# Nanobody variants against a Cystobacterineae RelE/ParE toxin

The target is a type II toxin-antitoxin system RelE/ParE family toxin from Cystobacterineae.

Target sequence: MNHAPLYTVEFYEEANGSSPVFKWMTEELSPAQRRVVTAALEELVAPMGPDIAGTEFGKNLGGGVIELRLRQDAAQLLKRVGKPPREPHPEDMGEEILLRIFFHPHGRKRALVLHGYDKGRNPSMRHQQQQIAIAEARRVRFKQREKQRDKRAGKPRGGK

Starting nanobody (VHH), numbered sequentially: AVQLQASGGGFVQPGGSLRLSCAASGFTFSDYDMGWFRQAPGKEREFVSYISSRSSLTYYADSVKGRFTISRDNSKNTVYLQMNSLRAEDTATYYCAKFLDYGIGTSPSDVDYWGQGTQVTVSS

Here is the predicted structure of the unmutated complex.
Amino acid sequence: MNHAPLYTVEFYEEANGSSPVFKWMTEELSPAQRRVVTAALEELVAPMGPDIAGTEFGKNLGGGVIELRLRQDAAQLLKRVGKPPREPHPEDMGEEILLRIFFHPHGRKRALVLHGYDKGRNPSMRHQQQQIAIAEARRVRFKQREKQRDKRAGKPRGGK
Amino acid sequence: AVQLQASGGGFVQPGGSLRLSCAASGFTFSDYDMGWFRQAPGKEREFVSYISSRSSLTYYADSVKGRFTISRDNSKNTVYLQMNSLRAEDTATYYCAKFLDYGIGTSPSDVDYWGQGTQVTVSS
Repeated sequence: MNHAPLYTVEFYEEANGSSPVFKWMTEELSPAQRRVVTAALEELVAPMGPDIAGTEFGKNLGGGVIELRLRQDAAQLLKRVGKPPREPHPEDMGEEILLRIFFHPHGRKRALVLHGYDKGRNPSMRHQQQQIAIAEARRVRFKQREKQRDKRAGKPRGGK
Repeated sequence: AVQLQASGGGFVQPGGSLRLSCAASGFTFSDYDMGWFRQAPGKEREFVSYISSRSSLTYYADSVKGRFTISRDNSKNTVYLQMNSLRAEDTATYYCAKFLDYGIGTSPSDVDYWGQGTQVTVSS
């Protein structure tokens, strides 16, 4: 393979193993929104990881959380990310996308998708801050679980 | 014509392993997301696993997480399902699936073409 290694995209899981962000993607998003999110994860997040924050698609929120910012109609966005569909989907033309996806790059080329929401359905600043807080809390829980896993494997952790 | 030929099924004792293969032809394999579904007698076809066109995204039904691994080899037009720690409830016909386009799907209605299926039977 002559291509640079990709980030492996993961989805945040609750303690019971369910993934709220994956359920959101498959149960709440329209077909056009699902195509856009999937294409962005595969063509932007996987190749770039944290470097996406240096582009129009990303913003570093600090604390290890990066915001993926998807906007425009779905057909134009799929073209911009380099993944136009093989067969036309008329519903992609004119469906306006305004999505936010939060992820945490970690480990050896891993990108954990923490949360996502449809900003077009509720564009308020207060709602946006609530969604960011969800992503930040999930990142904290992830780090706590990673710390517990390291303790079971016998790796010392600085500070008790 | 699209063809999805699944193989590798068989009889195995609980705790055993099987590796399913699905050879694809008739479309540009690397452009499409792929998956595995299964159907036990008298039950609806249910989602098992998903893999994106570049393998950077994978997902599993809760009932198989940690036991099954999906992979693909775009140079061979083949998708795989490694099934470990098999249980009696994994007994089903397993179907390779080509999704309509990219975009994570877990419903049979998201599937464009189904393979013929391969039988997996787990019994003591």

All structures here, and all judgments of whether an edit strengthens, weakens or maintains binding, are computed rather than measured.

## The CDR2 and CDR3 loops

Round 1 makes the edit Y102D in CDR3, and predicted affinity decreases. The binder's Tyr102 lies against the target's Arg35, Ala39, Leu78 and Lys83, and hydrogen-bonds to the Lys83 backbone. Aspartate offers only a salt bridge to Arg35, which apparently cannot replace a ring that reaches from helix to loop.

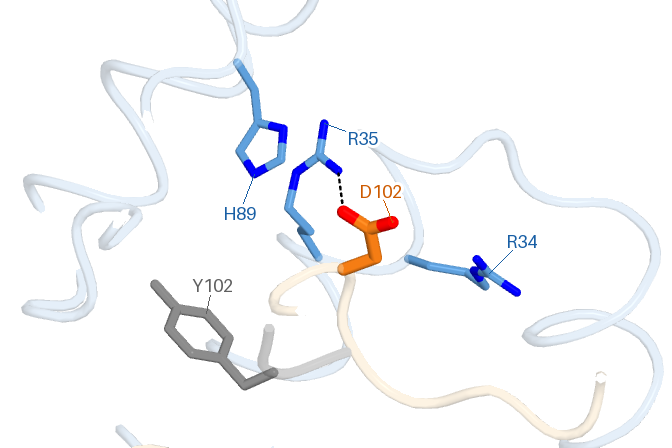
Y102D near the target's Arg34, Arg35 and His89, with the old binder laid onto the new pose, the old side chain gray, the new one orange and target residues blue. These views use one predicted model apiece and draw its polar contacts as dashes; the description keeps to bonds found in a majority of the models.

Round 2 tries L57I in CDR2, and the variant is expected to be a stronger binder. Isoleucine keeps leucine's contacts with the target's Val9, Leu41 and Glu42 and adds Phe11. Branching closer to the backbone seems to suit this largely hydrophobic patch between strand and helix, even though the binder's Ser56 loses its hydrogen bond to the target's Glu42. L57I is carried forward.

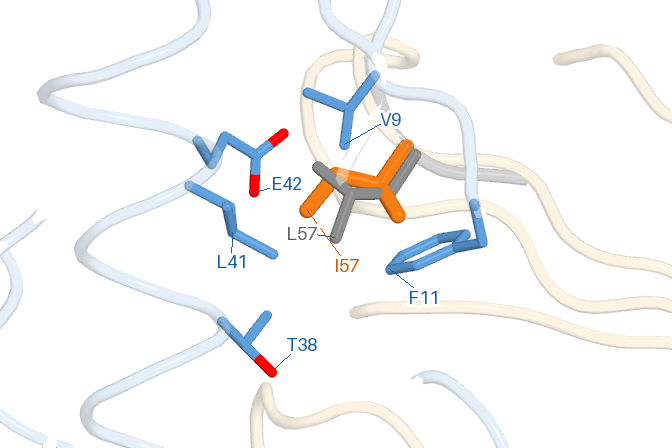
L57I among the target's Val9, Phe11, Leu41 and Glu42.

Round 3 combines Y102W and I104N in CDR3, and predicted affinity decreases sharply. Tryptophan keeps the hydrogen bond to the target's Lys83 backbone, but leaves Arg35, Leu78 and Pro85 for Pro84 and Arg86. Asparagine hydrogen-bonds to the target's Thr38, without isoleucine's contact with Phe22 or its backbone bond to Arg34. Both edits reduce contact with the target's helices, and either could be responsible.

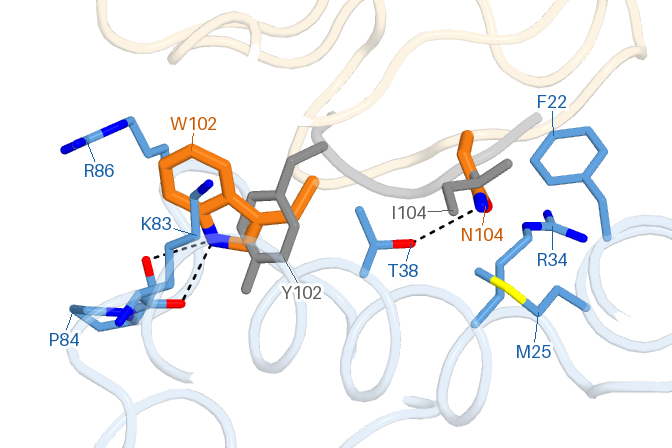
Y102W and I104N with the target's Phe22, Arg34, Thr38, Lys83 and Arg86.

With I104D, round 4 gives what is expected to be a much weaker binder. In the best design so far, Ile104 rests against the target's Phe22 and Thr38, while its backbone hydrogen-bonds to Arg34 and Thr38. The variant cannot be placed reliably on the target, so its contacts are unknown. The cost of taking a carboxylate out of water and setting it beside an aromatic ring is a plausible cause.

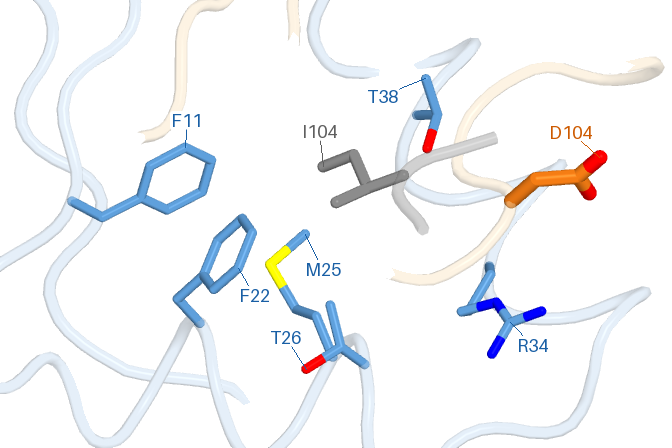
I104D laid onto the earlier design's pose, near the target's Phe22, Arg34 and Thr38.

## CDR2 around the target's Glu42

Round 5 pairs R54H with S56I, and predicted affinity decreases. The binder's Arg54 touches the target's Leu6, bonds through its backbone to Glu42 and forms a salt bridge with Glu43, whereas histidine holds no lasting contact. Ile56 gains contact with the target's Val9, Glu42 and Ala46 but lacks serine's backbone-to-backbone hydrogen bond with Val9. Losing a positive charge beside these glutamates may matter, though the edits are not tested separately.

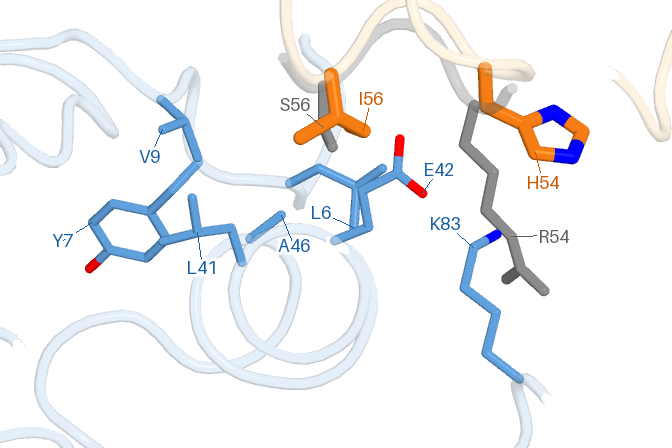
S56I and R54H beside the target's Leu6, Val9, Glu42 and Ala46.

In round 6 the edit is S52I, and predicted affinity decreases steeply. The binder's Ser52 hydrogen-bonds to the target's Glu42, while isoleucine can only lean against it. The binder's neighboring Ser53 and Arg54 also lose hydrogen bonds, to the target's Lys83 and Glu42 respectively, suggesting that the added bulk disturbs the loop.

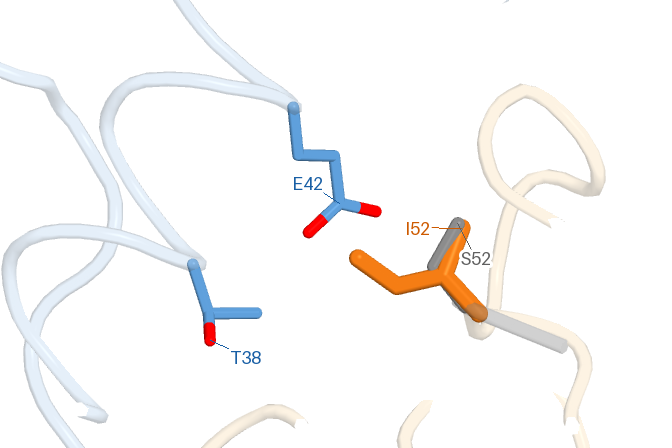
S52I next to the target's Thr38 and Glu42.

Round 7 introduces I57V, which is expected to make a weaker binder. Valine still meets Val9 and Phe11 on the target's strand, but no longer reaches Leu41 and Glu42 on its helix. Isoleucine's extra carbon appears necessary to span both. New hydrogen bonds from the binder's Ser53 and Ser56 to the target's Glu42 do not make up the difference.

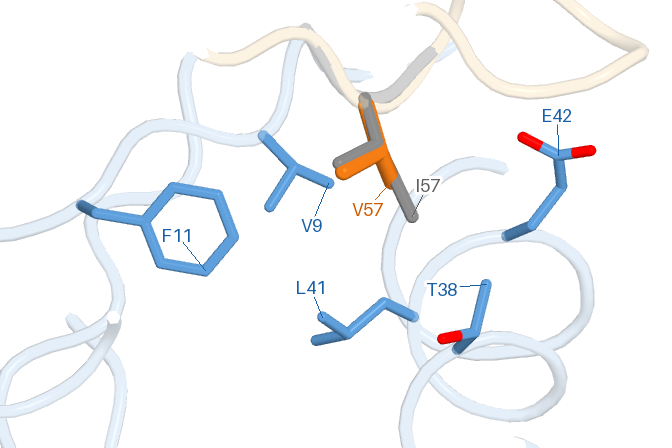
I57V with the target's Val9, Phe11, Leu41 and Glu42.

Round 8 makes S52Y in CDR2 and D101I in CDR3, with a large decrease in predicted affinity. Tyrosine lies against the target's Thr38 and Glu42 without serine's hydrogen bond. The binder's Asp101 bonds to the target's His89 and to the backbone of Arg86 and Glu87, while isoleucine there only grazes Arg35. Both positions give up polar contacts, and their shares of the loss cannot be separated.

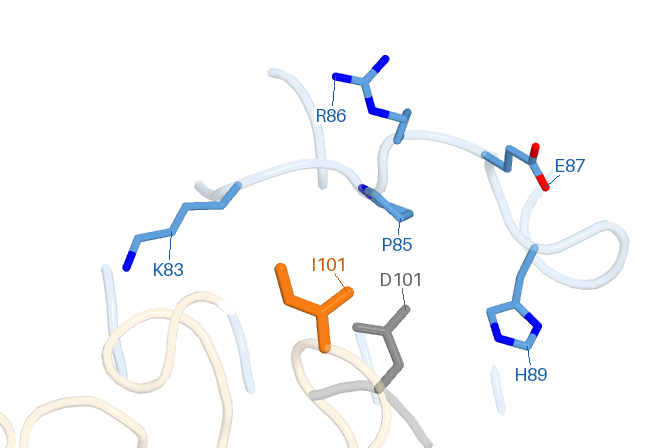
D101I near the target's Arg86, Glu87 and His89.

Round 9 tests S52K, and the result is expected to be a far weaker binder. Lysine replaces serine's hydrogen bond with a salt bridge to the target's Glu42 and touches Thr38, but also brings its charge close to the target's Lys83. Repulsion may contribute. Since the uncharged isoleucine also fares badly, a simpler inference is that this position has room only for a small side chain.

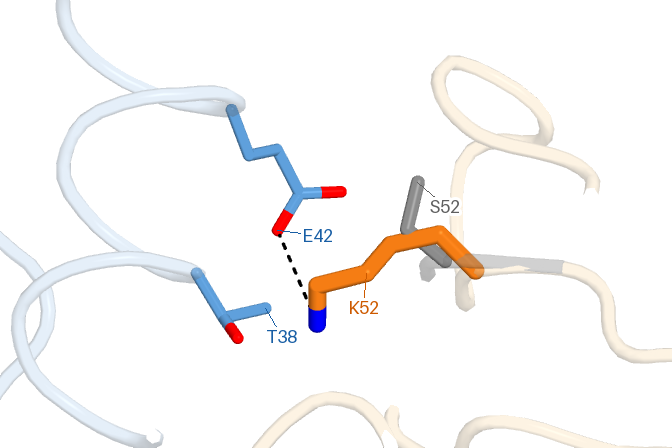
S52K beside the target's Thr38 and Glu42.

Round 10 joins S56E and T58F, and predicted affinity decreases greatly. The binder's Glu56 touches the target's Ala46, but loses the backbone pairing with Val9 and puts a negative charge near Glu42. Binder position 58 only skims the target's strand, as either threonine or phenylalanine. The contacts make the glutamate the likelier cause, though no variant isolates it.

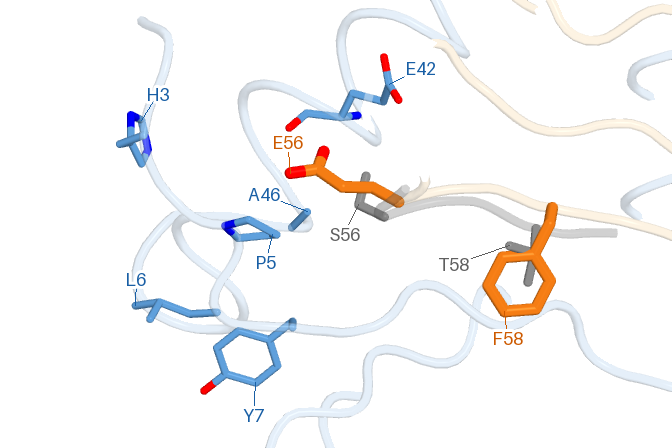
S56E and T58F with the target's Leu6, Tyr7, Glu42 and Ala46.

## The hydrophobic surface around the target's Phe11 and Phe22

Round 11 makes T106V in CDR3, and predicted affinity stays about the same. Valine, similar in shape to threonine, keeps the contact with the target's Phe22 and adds Thr26. The threonine hydroxyl seems unimportant here, and the added contact brings no clear benefit. The best design so far keeps Thr106.

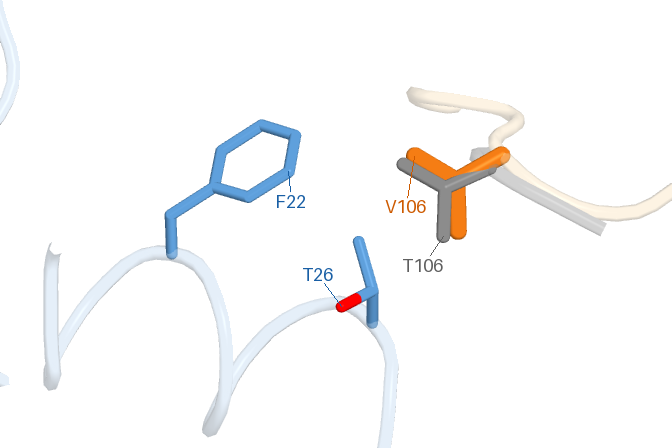
T106V alongside the target's Phe22 and Thr26.

I57E, in round 12, is expected to give a much weaker binder. Glutamate still touches the target's Val9 and Leu41, but loses Phe11 and sits near the like charge of Glu42. The binder's Ser52 and Arg54 lose their hydrogen bonds to that residue, although its Tyr50 gains one. An acid here probably suffers from both repulsion and its nonpolar surroundings.

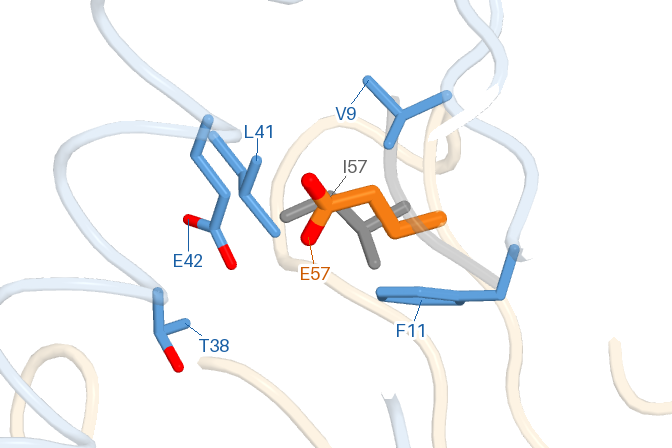
I57E among the target's Val9, Phe11, Leu41 and Glu42.

Round 13 brings in T58W and I104W, and predicted affinity decreases sharply. The binder's Trp58 reaches the target's Thr8, where threonine made only glancing contact with the strand. Trp104 lies against the target's Arg35, giving up isoleucine's contact with Phe22 and the backbone bonds to Arg34 and Thr38. The large ring may not fit the isoleucine's site, though T58W could also contribute.

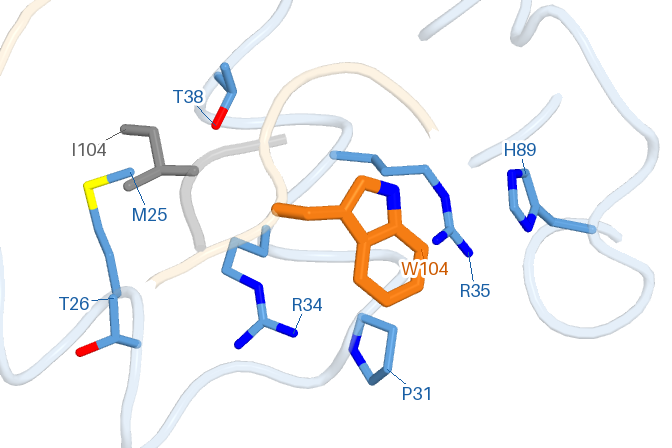
I104W near the target's Arg34, Arg35 and Thr38.

## CDR1, CDR3 and the target's Arg34 helix

Round 14 combines Y32V in CDR1 with D101Y in CDR3, and predicted affinity increases. The binder's Tyr32 rests against the target's Arg86, while valine makes no persistent contact. Tyr101 now meets Arg86 instead, at the cost of aspartate's hydrogen bonds. The binder's Tyr102 also gains contact with the target's Thr38 and Glu42, so CDR3 may sit better along the helix. Neither edit can be credited alone, and both are carried forward.

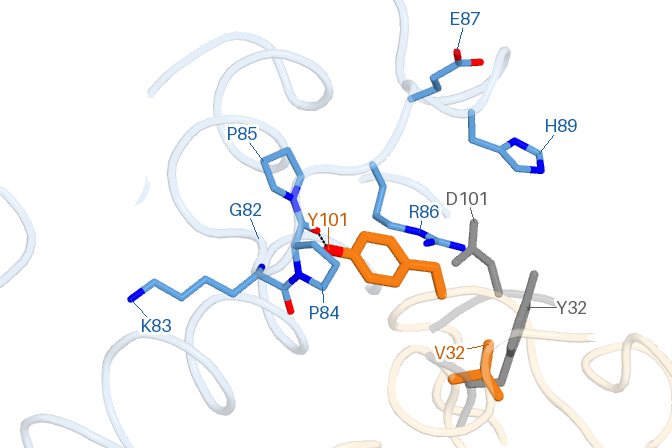
D101Y and Y32V with the target's Lys83, Arg86, Glu87 and His89.

Round 15 tries G103Y in CDR3, and the variant is expected to be a stronger binder. Glycine has no stable contact, whereas tyrosine lies against the target's Pro31 and Arg34 and hydrogen-bonds to the arginine. On either side, the binder's Tyr102 and Ile104 gain backbone bonds to the target's Thr38, and Ile104 reaches the target's Phe11. The ring probably covers unused helix surface and steadies the loop. G103Y joins the best design so far.

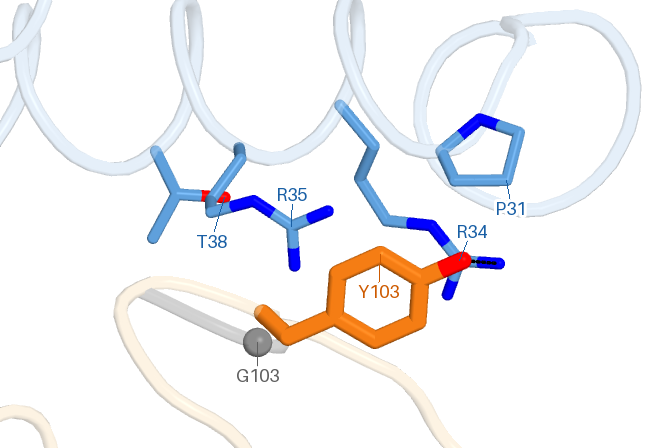
G103Y beside the target's Pro31, Arg34, Arg35 and Thr38.

In round 16, Y103N and D110P are made together in CDR3, and predicted affinity decreases. Asparagine keeps a hydrogen bond to the target's Arg34 and touches Arg35, but lacks the ring's broad contact with Pro31 and Arg34. Proline removes the salt bridge between the binder's Asp110 and that same Arg34, which it hardly reaches. Either loss could explain the outcome.

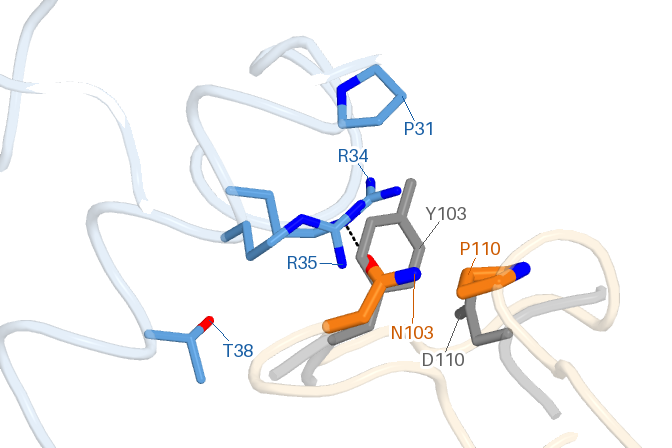
Y103N and D110P near the target's Pro31, Arg34 and Arg35.

Round 17 makes I104L, which is expected to yield a weaker binder. Leucine keeps the target's Phe22 and the backbone bond to Arg34 and adds Thr26, but loses Phe11 and Thr38. The binder's Tyr102 also loses its backbone bond to the target's Thr38. The two side chains are isomers, so shape appears to matter here as well as hydrophobicity.

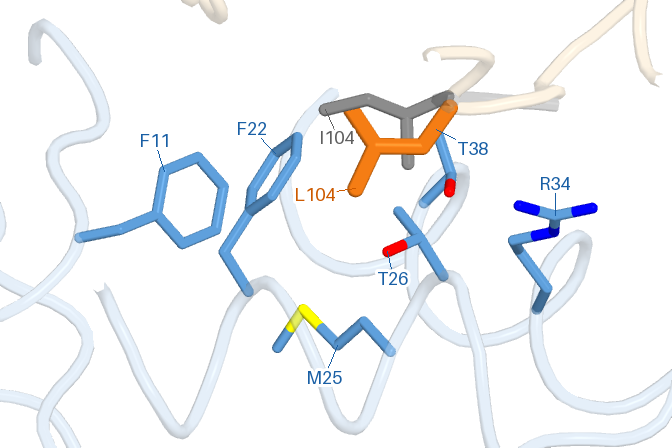
I104L among the target's Phe11, Phe22, Thr26, Arg34 and Thr38.

## The whole interface

The best design overall is that of round 15, carrying Y32V, L57I, D101Y and G103Y. It is expected to be a much stronger binder than the start, and its interface is predicted with confidence.

Its sequence: AVQLQASGGGFVQPGGSLRLSCAASGFTFSDVDMGWFRQAPGKEREFVSYISSRSSITYYADSVKGRFTISRDNSKNTVYLQMNSLRAEDTATYYCAKFLYYYIGTSPSDVDYWGQGTQVTVSS

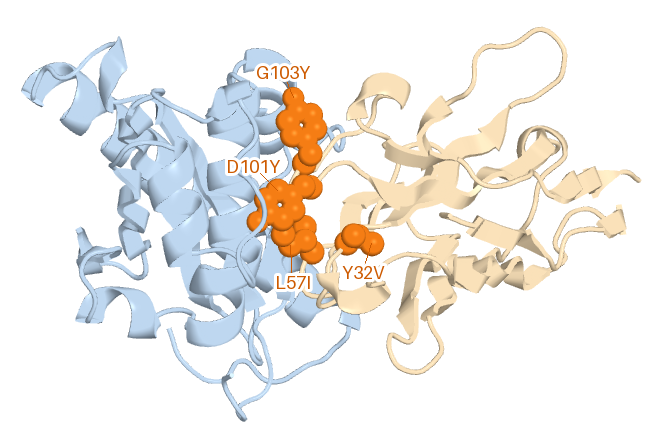
The whole final complex, with the target pale blue, the binder pale orange and the side chains that differ from the start as orange spheres.

In CDR2, the predictions favor small polar side chains around the target's Glu42, which accepts hydrogen bonds from the binder's Ser52, Ser53 and Ser56. The binder's Arg54 pairs with the target's Glu43, and isoleucine is the best of the residues tried at position 57, bridging the target's strand and helix. The binder's Tyr59 meets the target's Phe11 and Phe22, and framework Lys65 pairs with the target's Glu13, though neither position is varied.

In CDR3, they favor tyrosines at 102 and 103 along the target's helix, and isoleucine at 104 against its Phe11, Phe22 and Thr38. The binder's Tyr101 is supported only together with Val32, and its Asp110 salt bridge is tested only in a paired edit. Position 106 accepts threonine or valine.

The predictions argue against bulk at binder position 52, acids close to the target's Glu42, aspartate at binder positions 102 and 104, and even modest changes of shape at 57 and 104. On this target, a new salt bridge is not expected to repay the loss of a side chain that already fits.